The target was the PTS EIIA type-1 domain-containing protein from Clostridia.

Target sequence: MFSIFKKDKLKFVSPVKGKLKSLDNVEDEVIVNRDLGDGFAIEPMDTKIVSPIDGKVTLVFKTLHAIAIENEDGPDILIHIGLDTVRLKGEGFKSFCEVGQTVKKGDLLMEVDFEGIKDRVSSCDVIVLAQENVDFKILKENQIVQCGEKEIVEVK

Starting minibinder: SAVKAANFAAFLLAREQGLPEGGDIDEFERRFRRYLRENDIDPILPLLTEEELRELLREVVRRSQ

Co-folded model of the target and the binder:
Amino acid sequence: MFSIFKKDKLKFVSPVKGKLKSLDNVEDEVIVNRDLGDGFAIEPMDTKIVSPIDGKVTLVFKTLHAIAIENEDGPDILIHIGLDTVRLKGEGFKSFCEVGQTVKKGDLLMEVDFEGIKDRVSSCDVIVLAQENVDFKILKENQIVQCGEKEIVEVK
Amino acid sequence: SAVKAANFAAFLLAREQGLPEGGDIDEFERRFRRYLRENDIDPILPLLTEEELRELLREVVRRSQ
């Protein structure tokens, strides 16, 4: 049965400093089609990736390119770091989280050497995807947002 | 939940490696189980029934075509 999401659990902060954009502008058809859910993306301008929500880490890929976080009474999310970054096999990534860990908005999850990897991947976009049929309005589209910045998107 | 986490992983697999010819669910399941092991995320498998697993894979095939 579907849970009623609490309004507080529908608030996201930016996971990284960078330029905020719609998923429509991510260079990946699966993501653009919302096959993985709706969400938003950041073109990163810094190395630190933080949790955009409060929750519990449920997946950390061995290659460190994706992290899933369970949101109690809100949507579960996937943070996908870059496109085709899986083939780096973790090179350029340093994890600060593990499966089972409780995190709050702004807690450090990962550091990524985007400058060092950018020529070996399709994109460095940091992509936040939510399940459970939530839709996003991008409040600061094409603006530079800070790491941990509030009110960058709104769940409709 | 384990189903939601598995759904993320299945769509990522489909994006990275494509779908099996003809949307063959048996082959997709074999690829999925290998994918989870290779990424050290296979601890989610015991949390899924076979029926849940096959149904989420069928949905990925359907939505990816």
């Amino acid at each position: 049965m579907f849970s009623i999401f609490k309004k507080d659990k529908l608030k996201f902060v930016s996971p990284v400093k960078g330029k905020l954009k719609s998923l429509d502008n991510v260079e990946d058809e699966v993501i653009v089609n919302r096959d993985l859910g709706d969400g938003f993306a950041i073109e990163p301008m810094d190395t630190k990736i933080v949790s955009p929500i409060d929750g519990k880490v449920t997946l950390v890929f061995k290659t460190l390119h994706a992290i899933a976080i369970e949101n109690e009474d809100g949507p579960d999310i996937l943070i996908h770091i870059g496109l085709d970054t899986v083939r780096l096999k973790g090179e350029g990534f340093k994890s600060f989280c593990e499966v089972g860990q409780t995190v709050k908005k702004g807690d450090l999850l990962m550091e990524v050497d985007f400058e060092g990897i950018k020529d070996r991947v399709s994109s460095c976009d940091v992509i936040v995807l939510a399940q459970e049929n939530v839709d996003f309005k991008i409040l600061k589209e094409n603006q530079i947002v800070q790491c941990g910045e509030k009110e960058i998107v709104e769940v409709k | 939940s384990a189903v939601k986490a598995a759904n993320f992983a299945a769509f990522l697999l489909a994006r990275e490696q494509g779908l099996p010819e003809g949307g063959d669910i048996d082959e997709f399941e074999r690829r999925f189980r290998r994918y989870l092991r290779e990424n050290d995320i296979d601890p989610i498998l015991p949390l899924l029934t076979e029926e849940e697993l096959r149904e989420l894979l069928r949905e990925v095939v359907r939505r990816s075509q």

Every structure and outcome here reflects a computed view of the interface, not a laboratory measurement.

## Trial 1: N39V

For binding to the target, N39V was predicted to be detrimental. In binder helix 2, N39 had rested against target F61 and shared a backbone hydrogen bond with target K62. The variant could not be placed reliably, perhaps because β-branched valine suited this helical position poorly. The starting design remained the incumbent, the best so far.

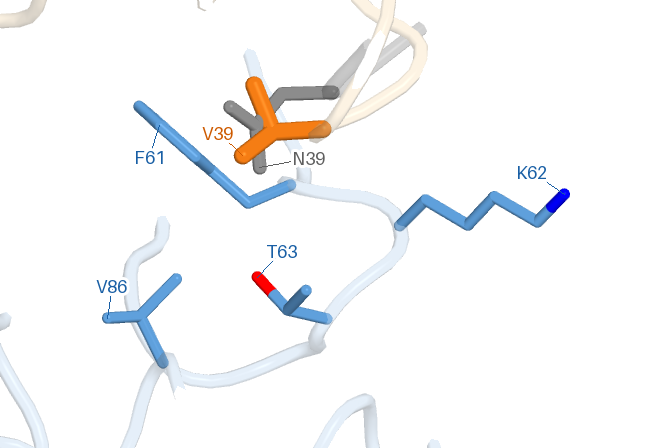
N39V beside target F61, K62 and T63, with the old side chain gray, the new one orange and target residues blue. In every panel, a dashed line is a polar contact in that particular model; only those that persist from model to model count as bonds in the text.

## Trial 2: I41Q

Engineered into the incumbent, I41Q greatly loosened predicted binding. I41, in binder helix 3, had covered target L59 and F61. No dependable binding mode emerged with glutamine, suggesting that this hydrophobic patch needed a nonpolar partner.

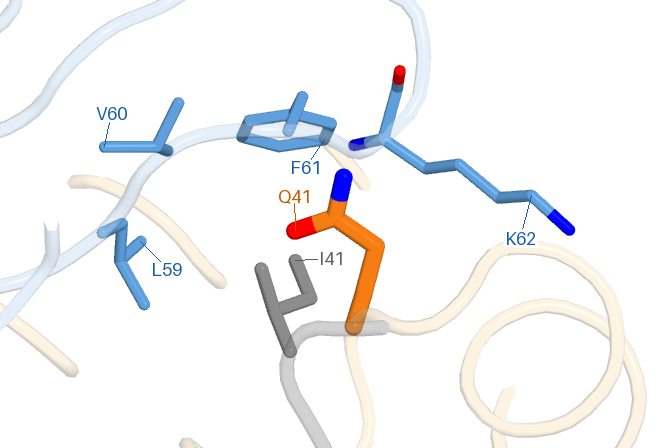
I41Q, laid onto the incumbent's pose, near target L59 and F61.

## Trial 3: S1K, K4Y and N39I

S1K, K4Y and N39I, applied together, yielded a looser binder in the prediction. Binder S1 had hydrogen-bonded to target D76, and K4 had contacted target D76, Q131 and E132. The new complex was uncertain and no mutation could be singled out, although isoleucine repeated the β-branching of N39V.

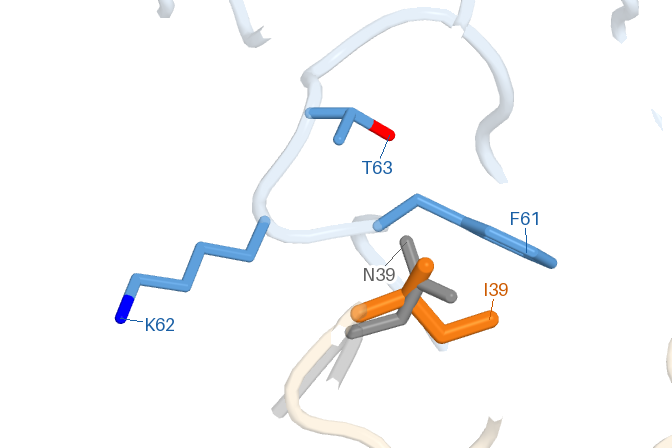
N39I beside target F61, K62 and T63.

## Trial 4: E16G

With E16G, the design was likely a far poorer binder than the incumbent, according to the model. E16, in binder helix 1, had leaned on target V86. Glycine left the docking unresolved, plausibly because it both removed that side chain and destabilized the helix.

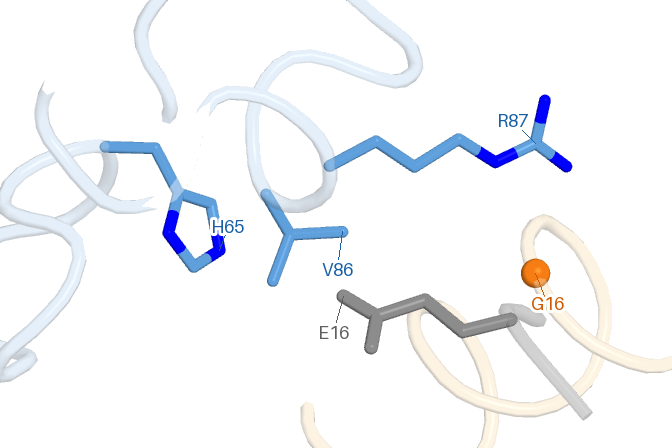
E16G near target H65, V86 and R87.

## Trial 5: F8L

On this prediction, F8L would make binding much weaker. F8 had projected from binder helix 1 onto target D76, I77, L78 and Q131. Leucine gave no trustworthy arrangement, so hydrophobicity alone apparently could not replace the broad aromatic ring.

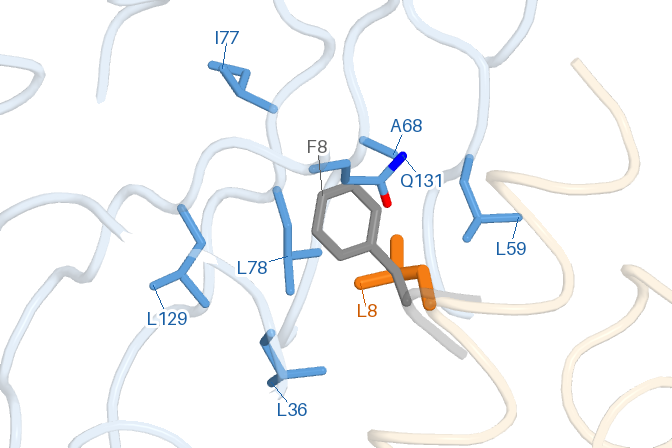
F8L among target I77, L78 and Q131.

## Trial 6: K4N

For predicted binding, K4N was highly beneficial, and the variant became the incumbent. Lysine in binder helix 1 had formed a salt bridge with target E132, whereas asparagine gave this up and hydrogen-bonded to target D76 and Q131. Binder F8 also reached target A130 and binder L12 reached target L36, while binder N7 lost its bond to target Q131. The shorter amide may have let the helix seat more snugly.

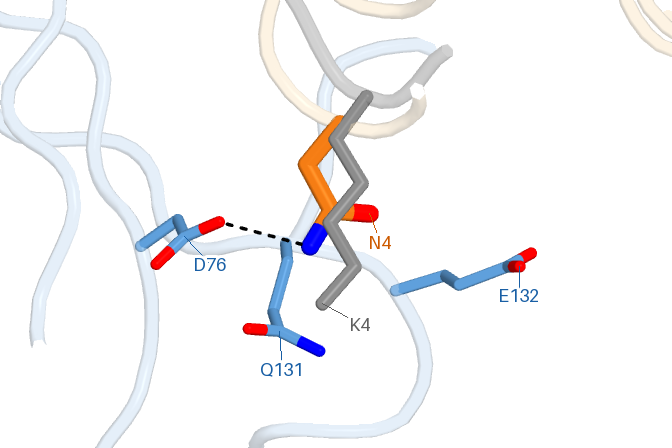
K4N with target D76, Q131 and E132.

## Trial 7: E16P

Introduced into the new incumbent, E16P sharply loosened modelled binding. Binder E16 had only grazed target H65 in this background, yet proline left no well-defined complex. Together with E16G, this pointed to the integrity of helix 1 more than to a lost contact.

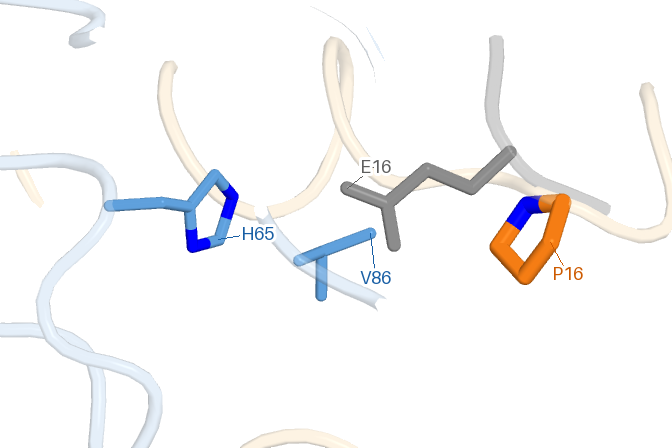
E16P, laid onto the incumbent's pose, near target H65 and V86.

## Trial 8: A5W

A5W yielded what was predicted to be a far looser binder. The methyl group of A5, in binder helix 1, had sat against target L59. Tryptophan could not be docked convincingly, probably because its large, rigid ring lacked room.

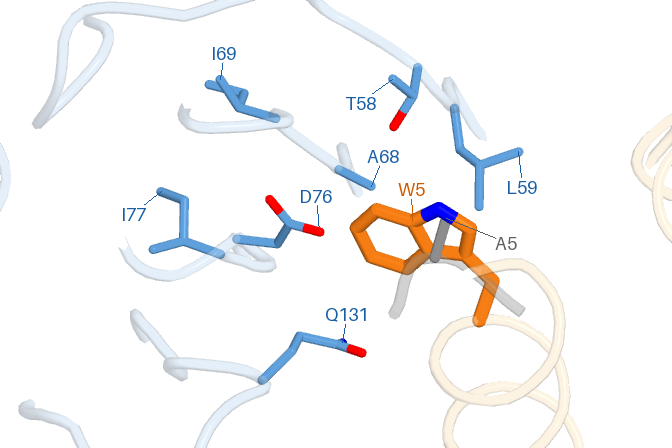
A5W near target T58, L59 and A68.

## Trial 9: R63M

R63M likely made a much poorer binder than the incumbent, as computed. From binder helix 4, R63 had hydrogen-bonded to the backbone of target R34 and D35. Methionine, whose side chain cannot donate such bonds, merely brushed D35. Binder L12 also lost target L36, and binder R15 its salt bridge with target D84, suggesting that this polar anchor steadied the wider interface.

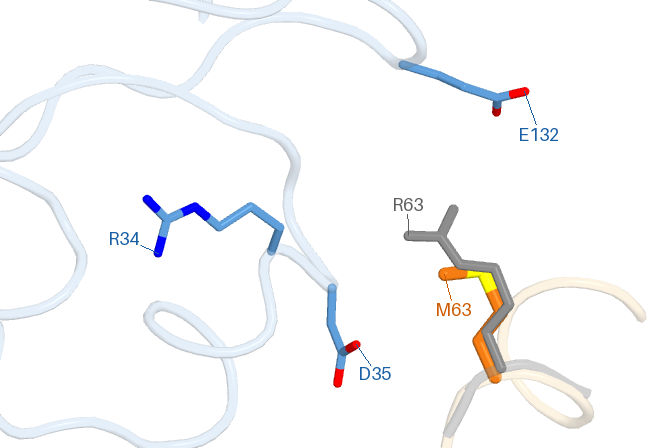
R63M with target R34, D35 and E132.

## Trial 10: R15Y

On this prediction, R15Y would make binding stronger, and it was carried forward with K4N. Arginine in binder helix 1 had formed salt bridges with target D28 and D84. Tyrosine hydrogen-bonded to D28 and lay against target V30 and L36, apparently suiting a partly polar, partly hydrophobic surface. Binder E16 gained a hydrogen bond to target H65, while binder F11 and L12 lost contact with target D35 and L36, respectively.

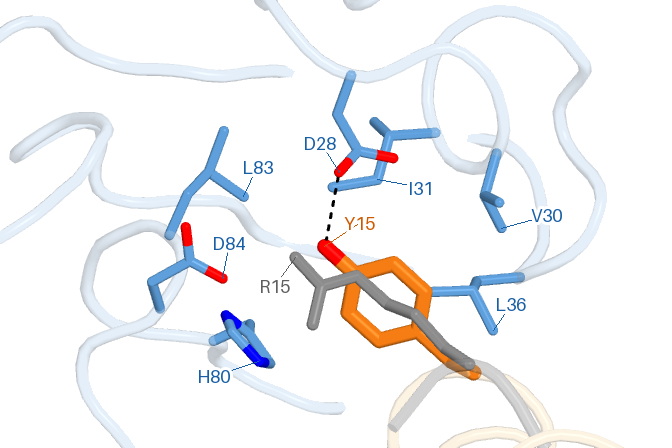
R15Y among target D28, V30, L36 and D84.

## Trial 11: F11G, N39M and S64F

For binding to the target, F11G, N39M and S64F were jointly predicted to be beneficial, and all entered the incumbent. Glycine in binder helix 1 surrendered most of F11's contact with target L36. M39 kept the interactions with target F61 and K62 and added T63. In binder helix 4, where serine had made no lasting contact, F64 covered target V30, D35 and L36. Binder L12 regained target L36, and binder E16 met target V86. Added nonpolar contact may explain the gain, but no mutation was tested alone.

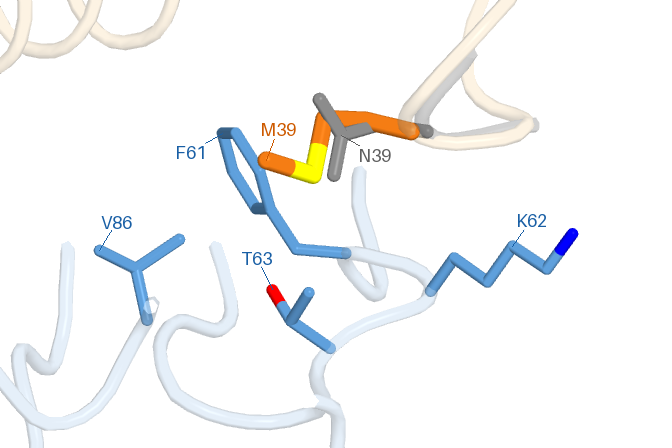
N39M beside target F61, K62 and T63.

## Trial 12: M39Q, D40E and E50Q

Engineered into the incumbent, M39Q, D40E and E50Q roughly preserved predicted binding and were not retained. Q39 added hydrogen bonds to target K62 and T63, and E40, in a binder loop, formed a salt bridge with K62. Binder position 50, in helix 4, still made no steady contact. The new polar bonds may only have repaid the cost of shedding water.

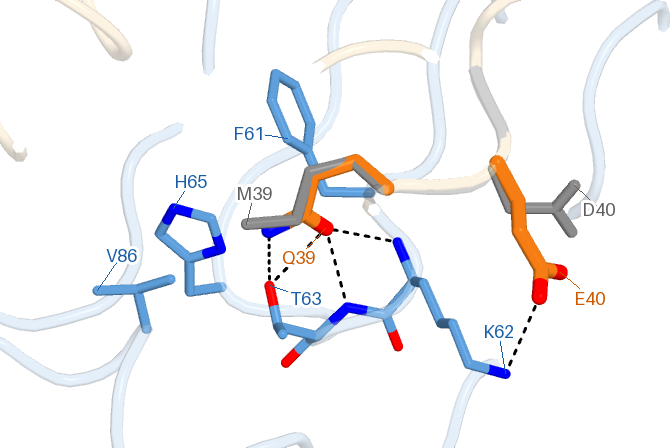
M39Q and D40E with target F61, K62 and T63.

## Trial 13: F8Y, L12A and D40R

F8Y, L12A and D40R, applied to this binder, yielded far looser modelled binding, with no reliable placement. Tyrosine added a hydroxyl to the closely packed binder F8 site. Alanine truncated L12, which had touched target L36, F61, L78 and H80, and arginine put a positive charge where D40 had met target K62. Any of these could have contributed.

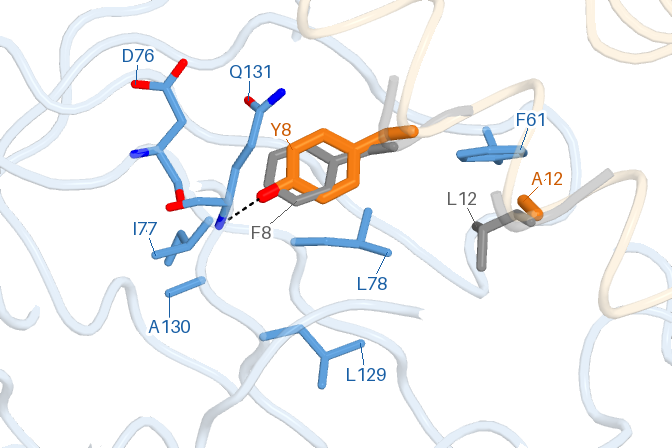
F8Y and L12A near target F61, I77, L78 and Q131.

## Trial 14: F64L

With F64L, the binder was expected to be on par with the incumbent, which kept F64. Leucine touched target D35 but not V30 or L36. Binder N7 lost a hydrogen bond to target E132, and binder L12 lost target L36. The aromatic ring at position 64 therefore seemed dispensable.

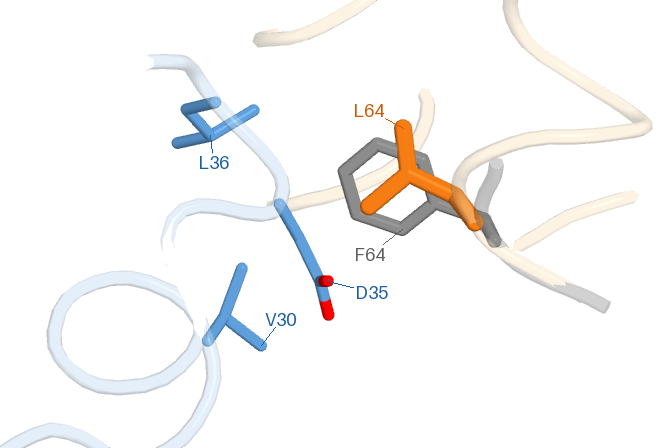
F64L beside target V30, D35 and L36.

## Trial 15: R63K

On this prediction, R63K would make binding essentially no different, and R63 stayed. Lysine exchanged arginine's hydrogen bond to the target D35 backbone for simple contact, but kept the incumbent's salt bridge with target E132. Set beside R63M, this suggested that a positively charged side chain mattered more than arginine itself.

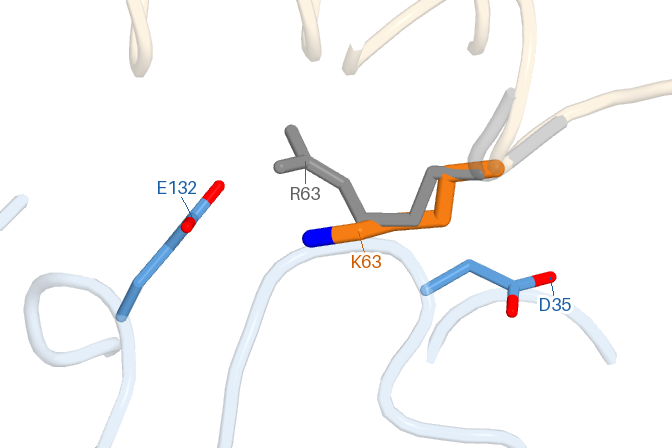
R63K with target D35 and E132.

## Trial 16: A5R, F8Q and Y15F

For predicted binding, A5R, F8Q and Y15F together were detrimental. R5 lay along target T58 and L59, while Q8 traded the ring's extensive packing for a hydrogen bond to the target I77 backbone. F15 lost the hydrogen bond to target D28 but reached target I31 and H80. Binder S1 lost its bonds to target E70 and D76, and binder N4 its packing against D76, although binder N7 bonded to target Q131. Losing F8 was a plausible cause, given F8L, but was not isolated.

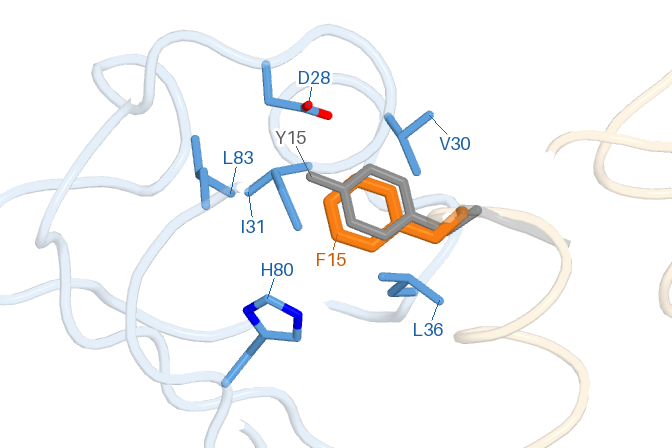
Y15F among target D28, V30, I31, L36 and H80.

## The final design and the target's preferences

The best design came from trial 11. It carried K4N, F11G, R15Y, N39M and S64F, and was predicted to bind far better than the start, with a confidently modelled interface.

Final sequence: SAVNAANFAAGLLAYEQGLPEGGDIDEFERRFRRYLREMDIDPILPLLTEEELRELLREVVRRFQ

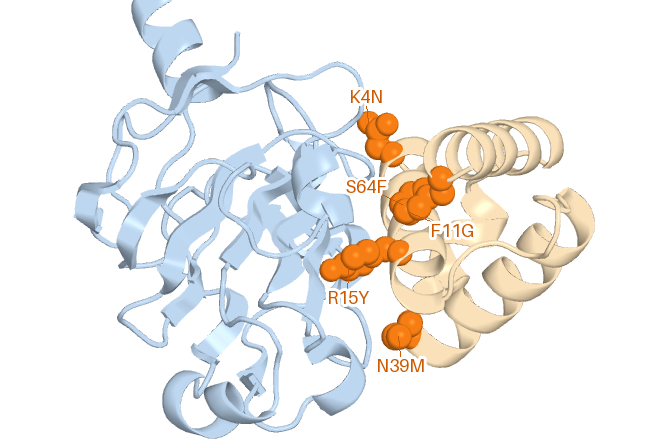
The final complex, with the target pale blue, the binder pale orange and side chains that differ from the start as orange spheres.

The predictions favored a hydrophobic center, with binder F8 and L12 around target L78, a small A5 against target L59, and nonpolar I41 across target L59 and F61. Around it, they preferred a short amide at binder position 4 for target D76 and Q131, tyrosine at 15 for target D28 and V30, and a positive charge at 63 near target D35 and E132. Binder position 39 accepted methionine or glutamine, and 64 accepted phenylalanine or leucine.

They disfavored replacing binder F8, or placing tryptophan at 5, helix breakers at 16, β-branched residues at 39, glutamine at 41 or methionine at 63. Extra polar bonds around target K62 brought no evident advantage.